# Minibinder contacts on the phosphatase-like domain of a beta-lactamase hydrolase-like protein

A histidine in a glycine-flanked loop was the most distinctive residue of the site, with two arginines to one side and a methionine-bearing helix to the other. The target was the phosphatase-like domain of a beta-lactamase hydrolase-like protein from Pseudomonadota, and the binder a helical miniprotein of 63 residues. All structures here were computed, and every statement about binding rests on calculated interface scores, not on experiment.

Target sequence: MSDFRPLSAQFSVAPQIGIEDVAEAKAQGFALVINNRPDGEEPAAPQGEHISTACAAEGLAYAAIPIGHAGFSHAQIDALDKLLASATGPILAYCRSGTRSTHLWALTRARAGDDVGGIVDAAAKAGYDLSGLRPMLDALSGEK

Starting binder: MKEFLKLFKKFEEKAENISELSEDEIINFFAAFILEYYKNTGELPSEEQLRAAEELYKRRRAQ

In silico complex, binder last:
């Protein structure tokens, strides 16, 4: 069974996915899969091209926003913000554990002006503790 | 780049047990550095700067 963890009605995160998860994402009505893992991070895991090919076969859109362990830049936040603005349906994002995908989503929504408490609560319900990230969410939520 | 890595090295020197951090702890460690960098400069690091900091962290963790 696939391990898709909703953060909102439009955005879910997951640990590393396989080809069977792409089929399940299509069946559940996802429109876009976002790969947040840099290629080669875990050579034994399906690489981006394998997931992208599986997405194409299912009629799902695919995008990559690689996030290393050193974290995030405005370019990565801008990339997700653009995908959220153009989305035609729910998005599934993944990395190794879902943590980096959740962090990028949280930073993007905080910079966009969503309530930081609500962001933290949504992540907690999905199993992600954002207490360490919260000071950055607060800082970005003060930007325009 | 040289000044960015100097700031990272100073931040890293304050941390305890960096060689034993889990993946999530590494992610949160870097988030704390990025916050300090943002407070000092008003900017998030570039992707090039982040890659350089991660490489430096990996070298120190391996020692």
């Amino acid at each position: 069974m696939s391990d898709f963890r909703p953060l909102s009605a439009q955005f879910s995160v997951a640990p590393q996915i396989g080809i069977e998860d792409v089929a399940e994402a299509k069946a559940q009505g996802f429109a876009l899969v976002i790969n947040n893992r840099p290629d080669g991070e875990e050579p034994a895991a399906p690489q981006g091209e394998h997931i992208s090919t599986a997405c194409a076969a299912e009629g799902l859109a695919y995008a990559a926003i690689p996030i290393g362990h050193a974290g995030f830049s405005h370019a990565q936040i801008d990339a997700l913000d653009k995908l959220l603005a153009s989305a035609t349906g729910p998005i599934l994002a993944y990395c190794r554990s879902g943590t980096r995908s959740t962090h990028l989503w949280a930073l993007t929504r905080a910079r966009a002006g969503d309530d930081v408490g609500g962001i933290v609560d949504a992540a907690a319900k999905a199993g992600y503790d954002l207490s360490g990230l919260r000071p950055m969410l607060d800082a970005l939520s003060g930007e325009k | 780049m040289k000044e960015f890595l100097k700031l990272f090295k100073k931040f890293e020197e304050k941390a305890e047990n960096i060689s034993e951090l889990s993946e999530d702890e590494i992610i949160n460690f870097f988030a704390a550095f990025i916050l300090e960098y943002y407070k000092n400069t008003g900017e998030l690091p570039s992707e090039e700067q982040l890659r350089a900091a991660e490489e430096l962290y990996k070298r120190r963790r391996a020692q």

Each design was built on and compared with the reference, meaning the best design up to that point. Below, Glu41, Glu42 and all residues numbered above 63 belong to the target, and the rest to the binder.

## Helix 2 and the adjoining binder loop

The first design, S46Q, replaced a loop serine that only grazed the target's Ser73. Predicted binding was essentially unchanged, and the starting design remained the reference. Gln46 made no lasting contact, suggesting that this position contributed little.

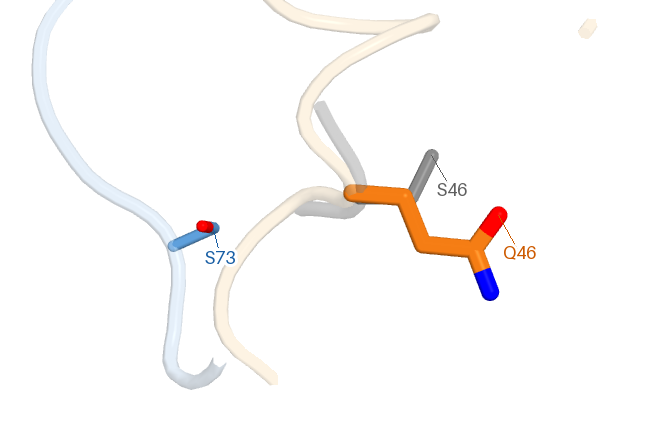
S46Q beside target Ser73, with the old side chain in gray, the new one in orange and target residues in blue. The close-ups each come from a single predicted structure, whose polar contacts are dashed; the discussion ignores those that don't recur across predictions.

I34L altered a helix 2 isoleucine that lay against Gly71 and Met136. This design was superior by the score and became the reference. Leu34 kept Met136 and reached Phe72, while binder Ile27 and Ala31 picked up His103 and Leu133, respectively. Moving the side-chain branch away from the backbone probably improved the fit to this hydrophobic patch.

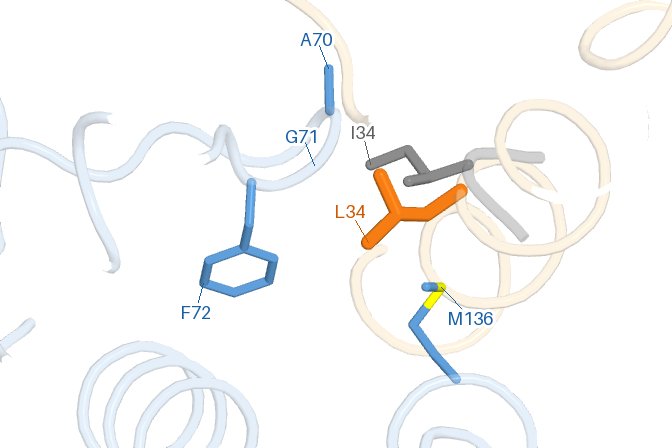
I34L with target Ala70, Gly71, Phe72 and Met136.

In P45W, the swap removed a loop proline in marginal contact with Phe72, Ser73 and His74. Predicted binding was far weaker. Trp45 met Phe72 and Met136 and hydrogen-bonded to the Phe72 backbone, but binder Glu54 lost a hydrogen bond to His69. Proline restricts the backbone, and may have held the loop in a useful shape.

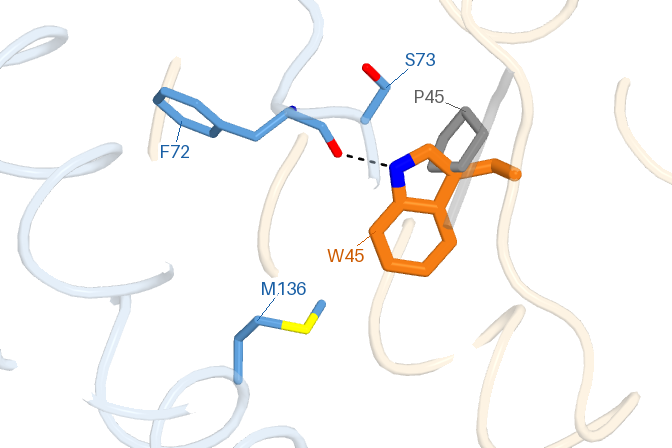
P45W with target Phe72, Ser73 and Met136.

Leu35, which rested on Pro135 and Met136, was changed next by L35K. The score hardly moved, and the swap was not kept. Lys35 retained both contacts and added Ala139, its aliphatic stem presumably standing in for leucine.

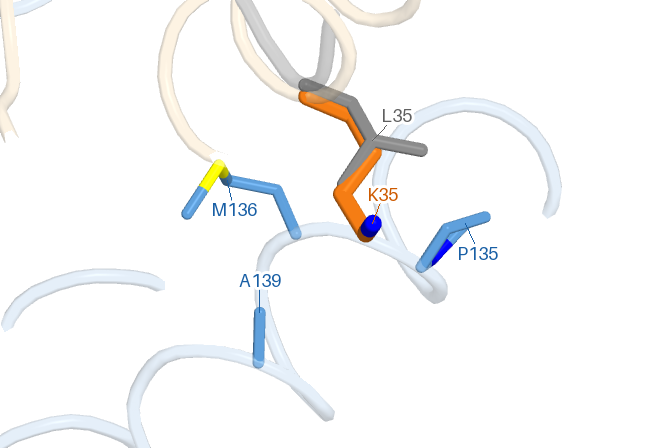
L35K with target Pro135, Met136 and Ala139.

F30N/S46T replaced the phenylalanine covering His69 and Ala70, along with the serine near Ser73. The design was about level with the reference, which stayed in place. Asn30 touched Ala70 and hydrogen-bonded to the His69 backbone, perhaps compensating for the missing ring. Thr46 remained peripheral.

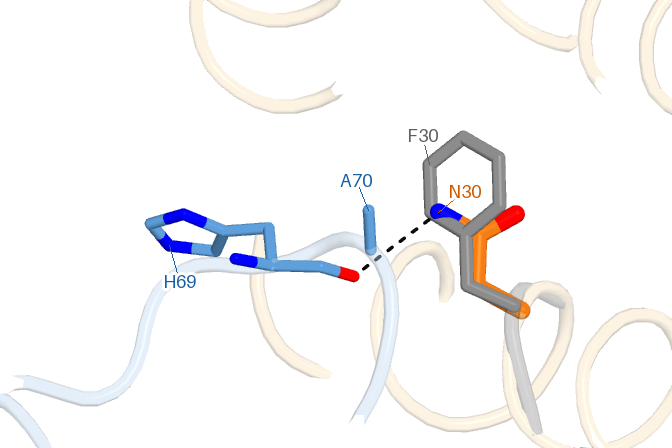
F30N with target His69 and Ala70.

L44W enlarged a loop leucine seated against Ser73, His74 and Met136. It proved far inferior by the score. Trp44 reached Leu140 and bonded to the Phe72 backbone, but left Ser73, and binder Tyr38 lost Met136. The indole may have fitted poorly in a space suited to leucine.

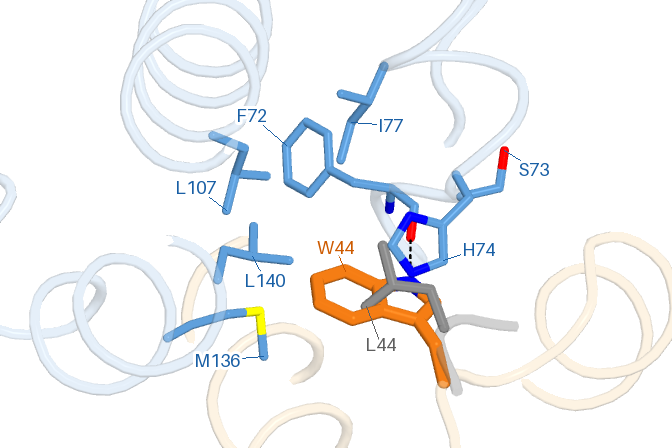
L44W with target Phe72, Ser73, His74, Met136 and Leu140.

## Helix 3 and the surroundings of the histidine loop

Leu50 of helix 3 lay along the target loop from Ala70 to Ser73. With L50K, predicted binding was weaker. Lys50 preserved those contacts and hydrogen-bonded to Gln76, but Glu54 lost Gly68 and a hydrogen bond to His69. This largely nonpolar stretch probably favored a nonpolar partner.

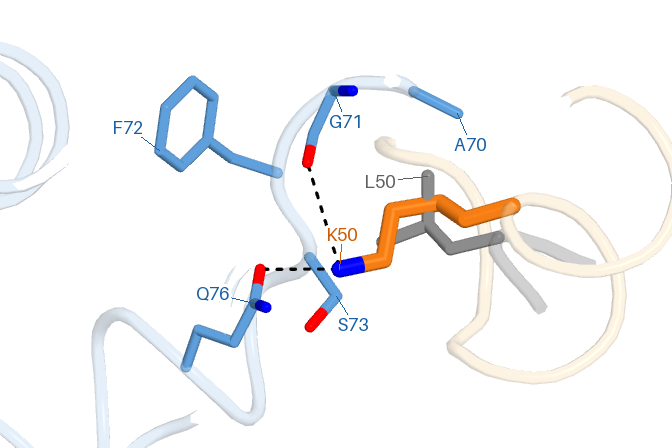
L50K with target Ala70 through Ser73 and Gln76.

N28S/P45E combined swaps at an asparagine that skimmed His103 and Gly132 and at the proline near Phe72. The result was far inferior by the score. The binder settled in a different position, with Glu45 forming a salt bridge to Arg96 and Ser28 making no persistent contact. Loss of the proline was a plausible cause, although the swaps were not separated.

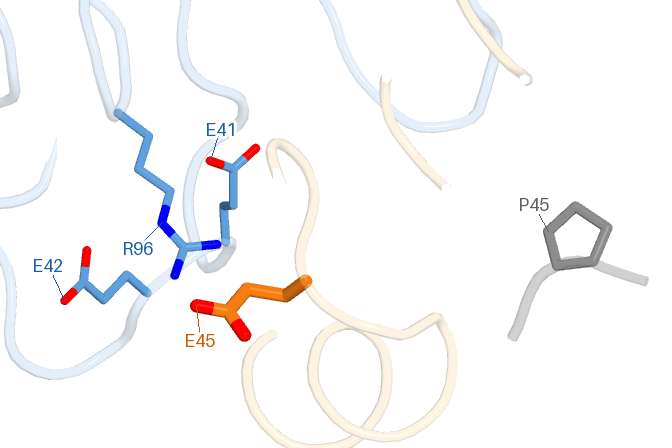
P45E with target Glu41, Glu42 and Arg96, the earlier binder superposed on the new placement.

F30E/Y38V exchanged two aromatic residues: Phe30, over His69 and Ala70, and Tyr38, against Met136, Ala139 and Leu140. Predicted binding became much weaker. Glu30 retained only Ala70 and Val38 only Met136, which Leu44 no longer touched. Reduced coverage of both patches was the likely reason, with each swap's share unknown.

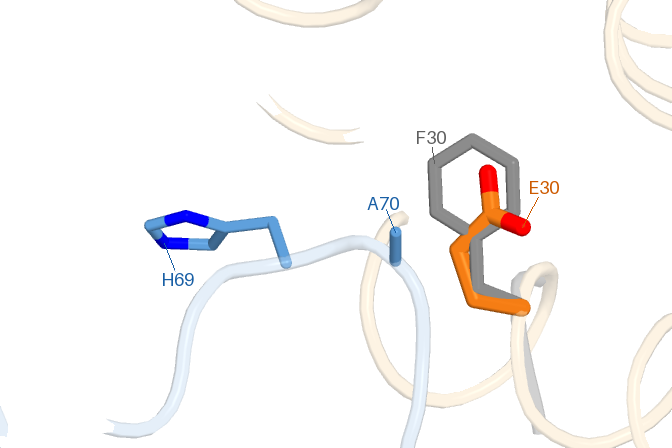
F30E with target His69 and Ala70.

In A31D/L50S, polar residues replaced the alanine against Leu133 and the leucine spanning Ala70 to Ser73. This design was inferior by the score. Asp31 kept Leu133 and hydrogen-bonded to His103, while Ser50 touched only Ala70, bonding to its backbone. The new bonds apparently did not repay the lost nonpolar contact, though either swap could have been responsible.

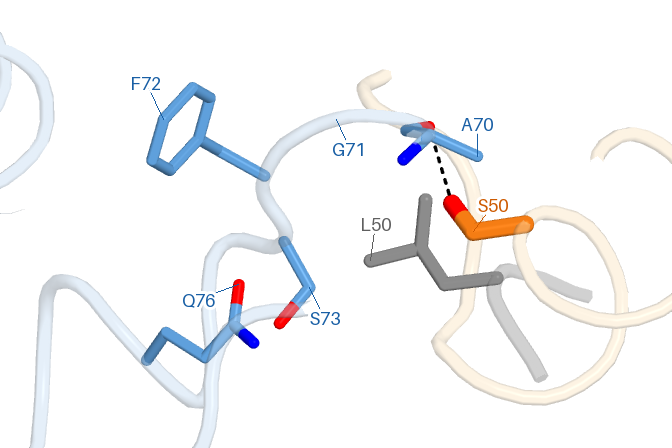
L50S with target Ala70 through Ser73 and Gln76.

P45V/Y57E changed the proline bordering Phe72 to His74 and a tyrosine that leaned on His69. Much weaker binding was predicted. Val45 made a main-chain hydrogen bond with His74, but neighboring Leu44 lost Ser73 and Met136, and Glu57 merely brushed Ala70. This again suggested a disturbed loop, possibly compounded by the loss of the tyrosine.

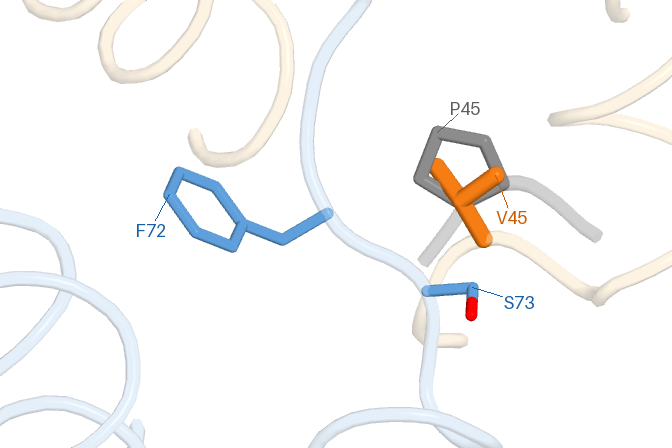
P45V with target Phe72 and Ser73.

A53E lengthened a helix 3 alanine that scarcely reached Ala70. The design was inferior to the reference by the score. Glu53 made firmer contact with Ala70, yet Ile26 lost His69 and Glu54 lost a hydrogen bond to it. A charged side chain beside this small nonpolar residue may have unsettled the surrounding fit.

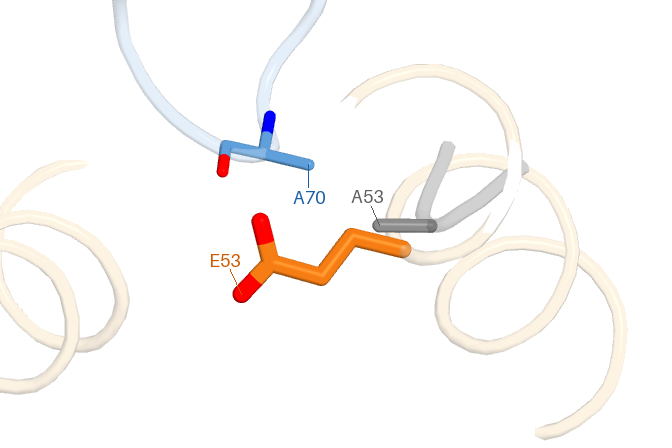
A53E with target Ala70.

E47L/Y57M replaced a glutamate that hydrogen-bonded to Ser73 and touched Ala75 and Gln76, plus the tyrosine on His69. Predicted binding stayed about the same, and neither swap was retained. Leu47 touched Gln76 and Met57 touched Ala70, while Glu54 gave up contacts with His69. The new nonpolar contacts may have offset the losses.

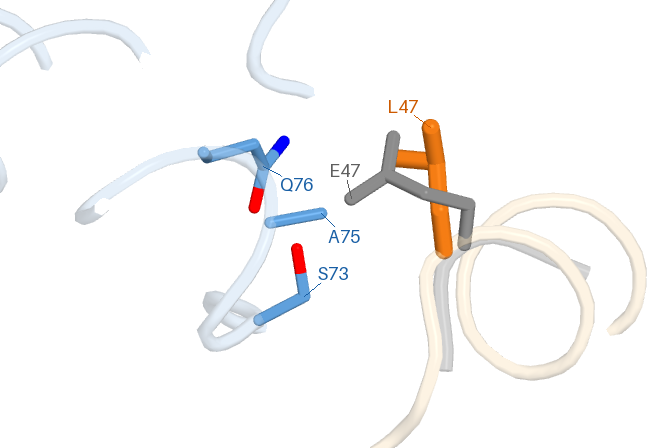
E47L with target Ser73, Ala75 and Gln76.

## The length of helix 2 and the loop beyond it

Ile27 sat against Thr99, Arg100 and His103 before the swap I27M. The score showed no clear difference, so isoleucine stayed. Met27 extended to His69 and Phe72 as well, but Glu23 lost its hydrogen bond to His69 and Phe30 its contact there, so gains and losses may have canceled.

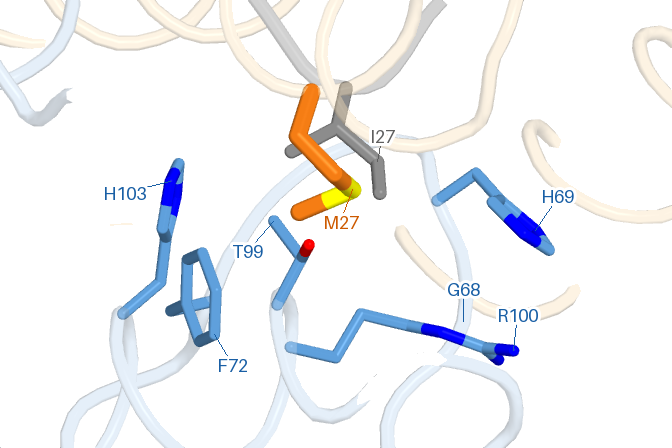
I27M with target His69, Phe72, Thr99, Arg100 and His103.

L34K placed a charge where leucine had met Phe72 and Met136. Predicted binding was far weaker. Lys34 hydrogen-bonded to the Ala70 backbone and abandoned both hydrophobic partners, while the Ile27–His103 and Ala31–Leu133 contacts disappeared. The patch appeared to need an uncharged, nonpolar side chain.

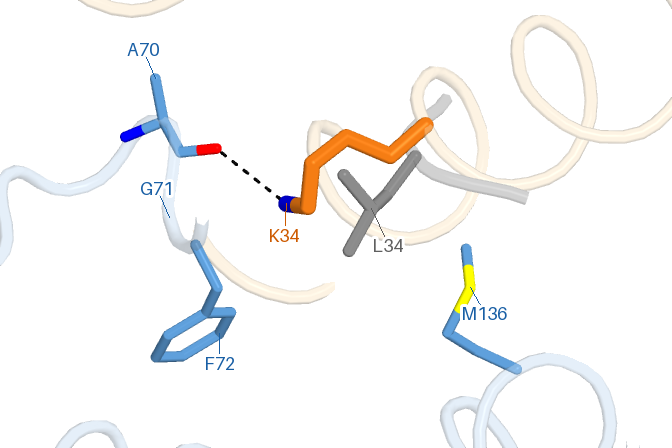
L34K with target Ala70, Gly71, Phe72 and Met136.

F30L substituted an aliphatic group for the ring over His69 and Ala70. By the score, it was far inferior. Leu30 touched the same residues, and although Ile26 lost His69 and Glu47 lost Gln76, the contacts did not explain so large a drop. Leucine offered neither phenylalanine's flat face nor asparagine's hydrogen bond, which may have mattered.

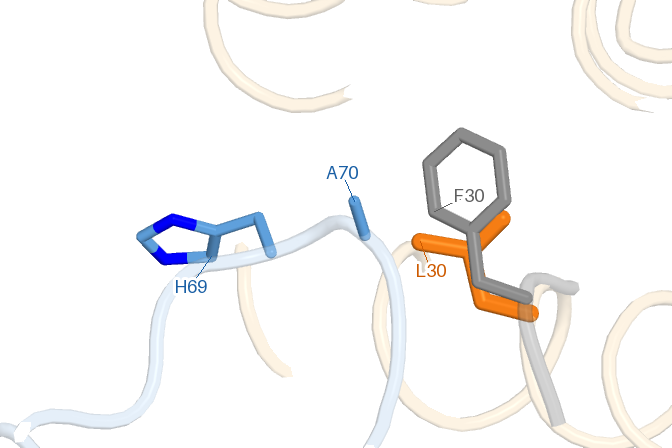
F30L with target His69 and Ala70.

Y38F/L44K altered the tyrosine on Met136, Ala139 and Leu140 and the leucine on Ser73, His74 and Met136. The design was far inferior by the score. No reliable binding arrangement emerged, so new contacts could not be assigned. A charge near Met136 was a plausible cause, but removal of the tyrosine hydroxyl was not tested alone.

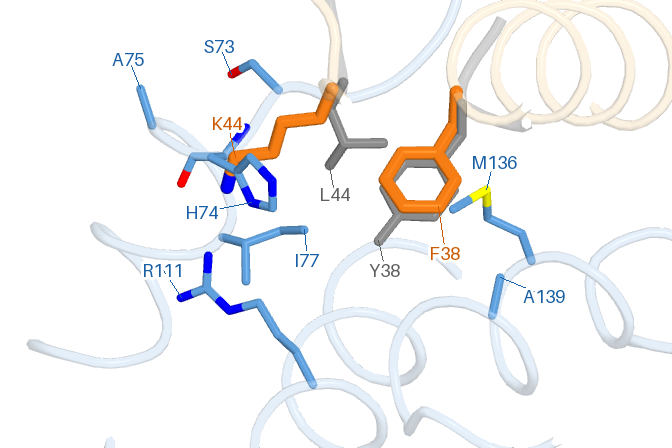
L44K and Y38F superposed on the earlier design's placement, with target Ser73, His74, Met136 and Ala139.

P45L put leucine in place of the proline at the fringe of Phe72, Ser73 and His74. Predicted binding was much weaker. Leu45 formed a main-chain hydrogen bond with Phe72, while the Ala31–Leu133 contact and a Glu54–His69 bond were lost. Large, acidic and aliphatic replacements had all accompanied steep declines, pointing to a role for proline in backbone geometry.

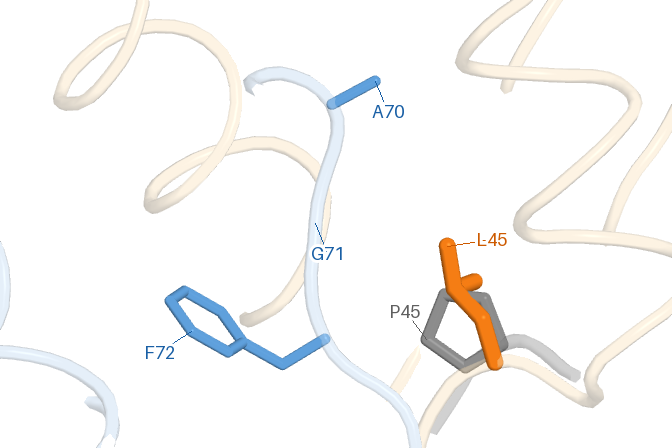
P45L with target Ala70, Gly71 and Phe72.

E23D/L35Y changed the leucine on Pro135 and Met136 and a glutamate that hydrogen-bonded to His69 and formed salt bridges with Arg96 and Arg100, but lay near the like-charged Glu41. Predicted binding was stronger, and this design became the reference. Asp23 kept the His69 bond and the Arg100 bridge, still touched Arg96, and no longer approached Glu41. Tyr35 covered Pro135 and Met136, and Asp24 gained a hydrogen bond to Ser97. Less repulsion or a broader ring surface could have helped, but neither swap was tested alone.

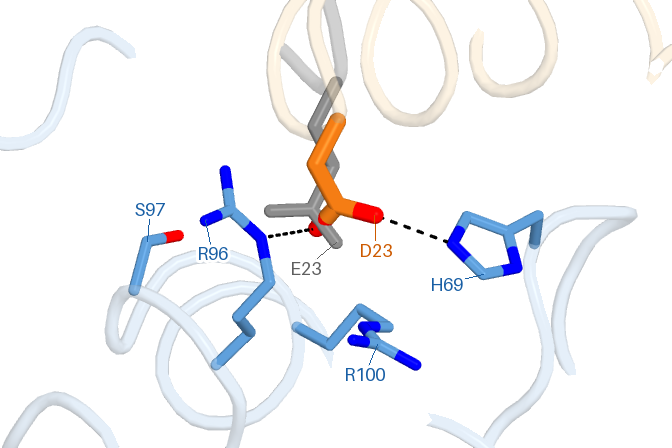
E23D with target His69, Arg96, Ser97 and Arg100.

## The complete interface

The best design overall carried E23D/I34L/L35Y. It was far superior to the start by the score, and its interface was predicted with confidence.

Final binder: MKEFLKLFKKFEEKAENISELSDDEIINFFAAFLYEYYKNTGELPSEEQLRAAEELYKRRRAQ

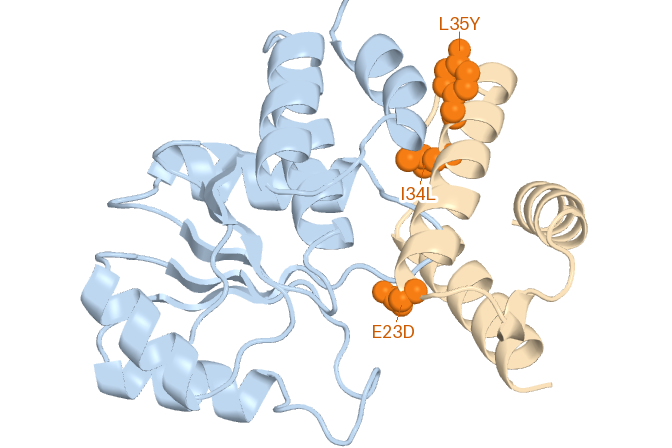
The final complex, with the target in pale blue, the binder in pale orange and side chains that differ from the start as orange spheres.

The predictions favored a nonpolar center edged with polar contacts. On the binder, Leu34 suited the target's Phe72 and Met136, Leu44 suited the surface between His74 and Met136, and Leu50 suited the stretch from Ala70 to Ser73. Tyr35 and Tyr38 covered the Met136 helix, and Ile27 lay against Thr99, Arg100 and His103. Around His69, the favored arrangement had Phe30, with Asp23 and Glu54 as hydrogen-bonding partners and Asp23 also pairing with Arg100.

Positions 27, 35, 46, 47 and 57 tolerated some variation, as did position 30 with asparagine. The predictions argued against replacing Pro45, putting lysine at 34 or 50, enlarging Leu44 to tryptophan, using leucine at 30 or placing glutamate at 53. They also discouraged trading nonpolar coverage of this site for a new hydrogen bond.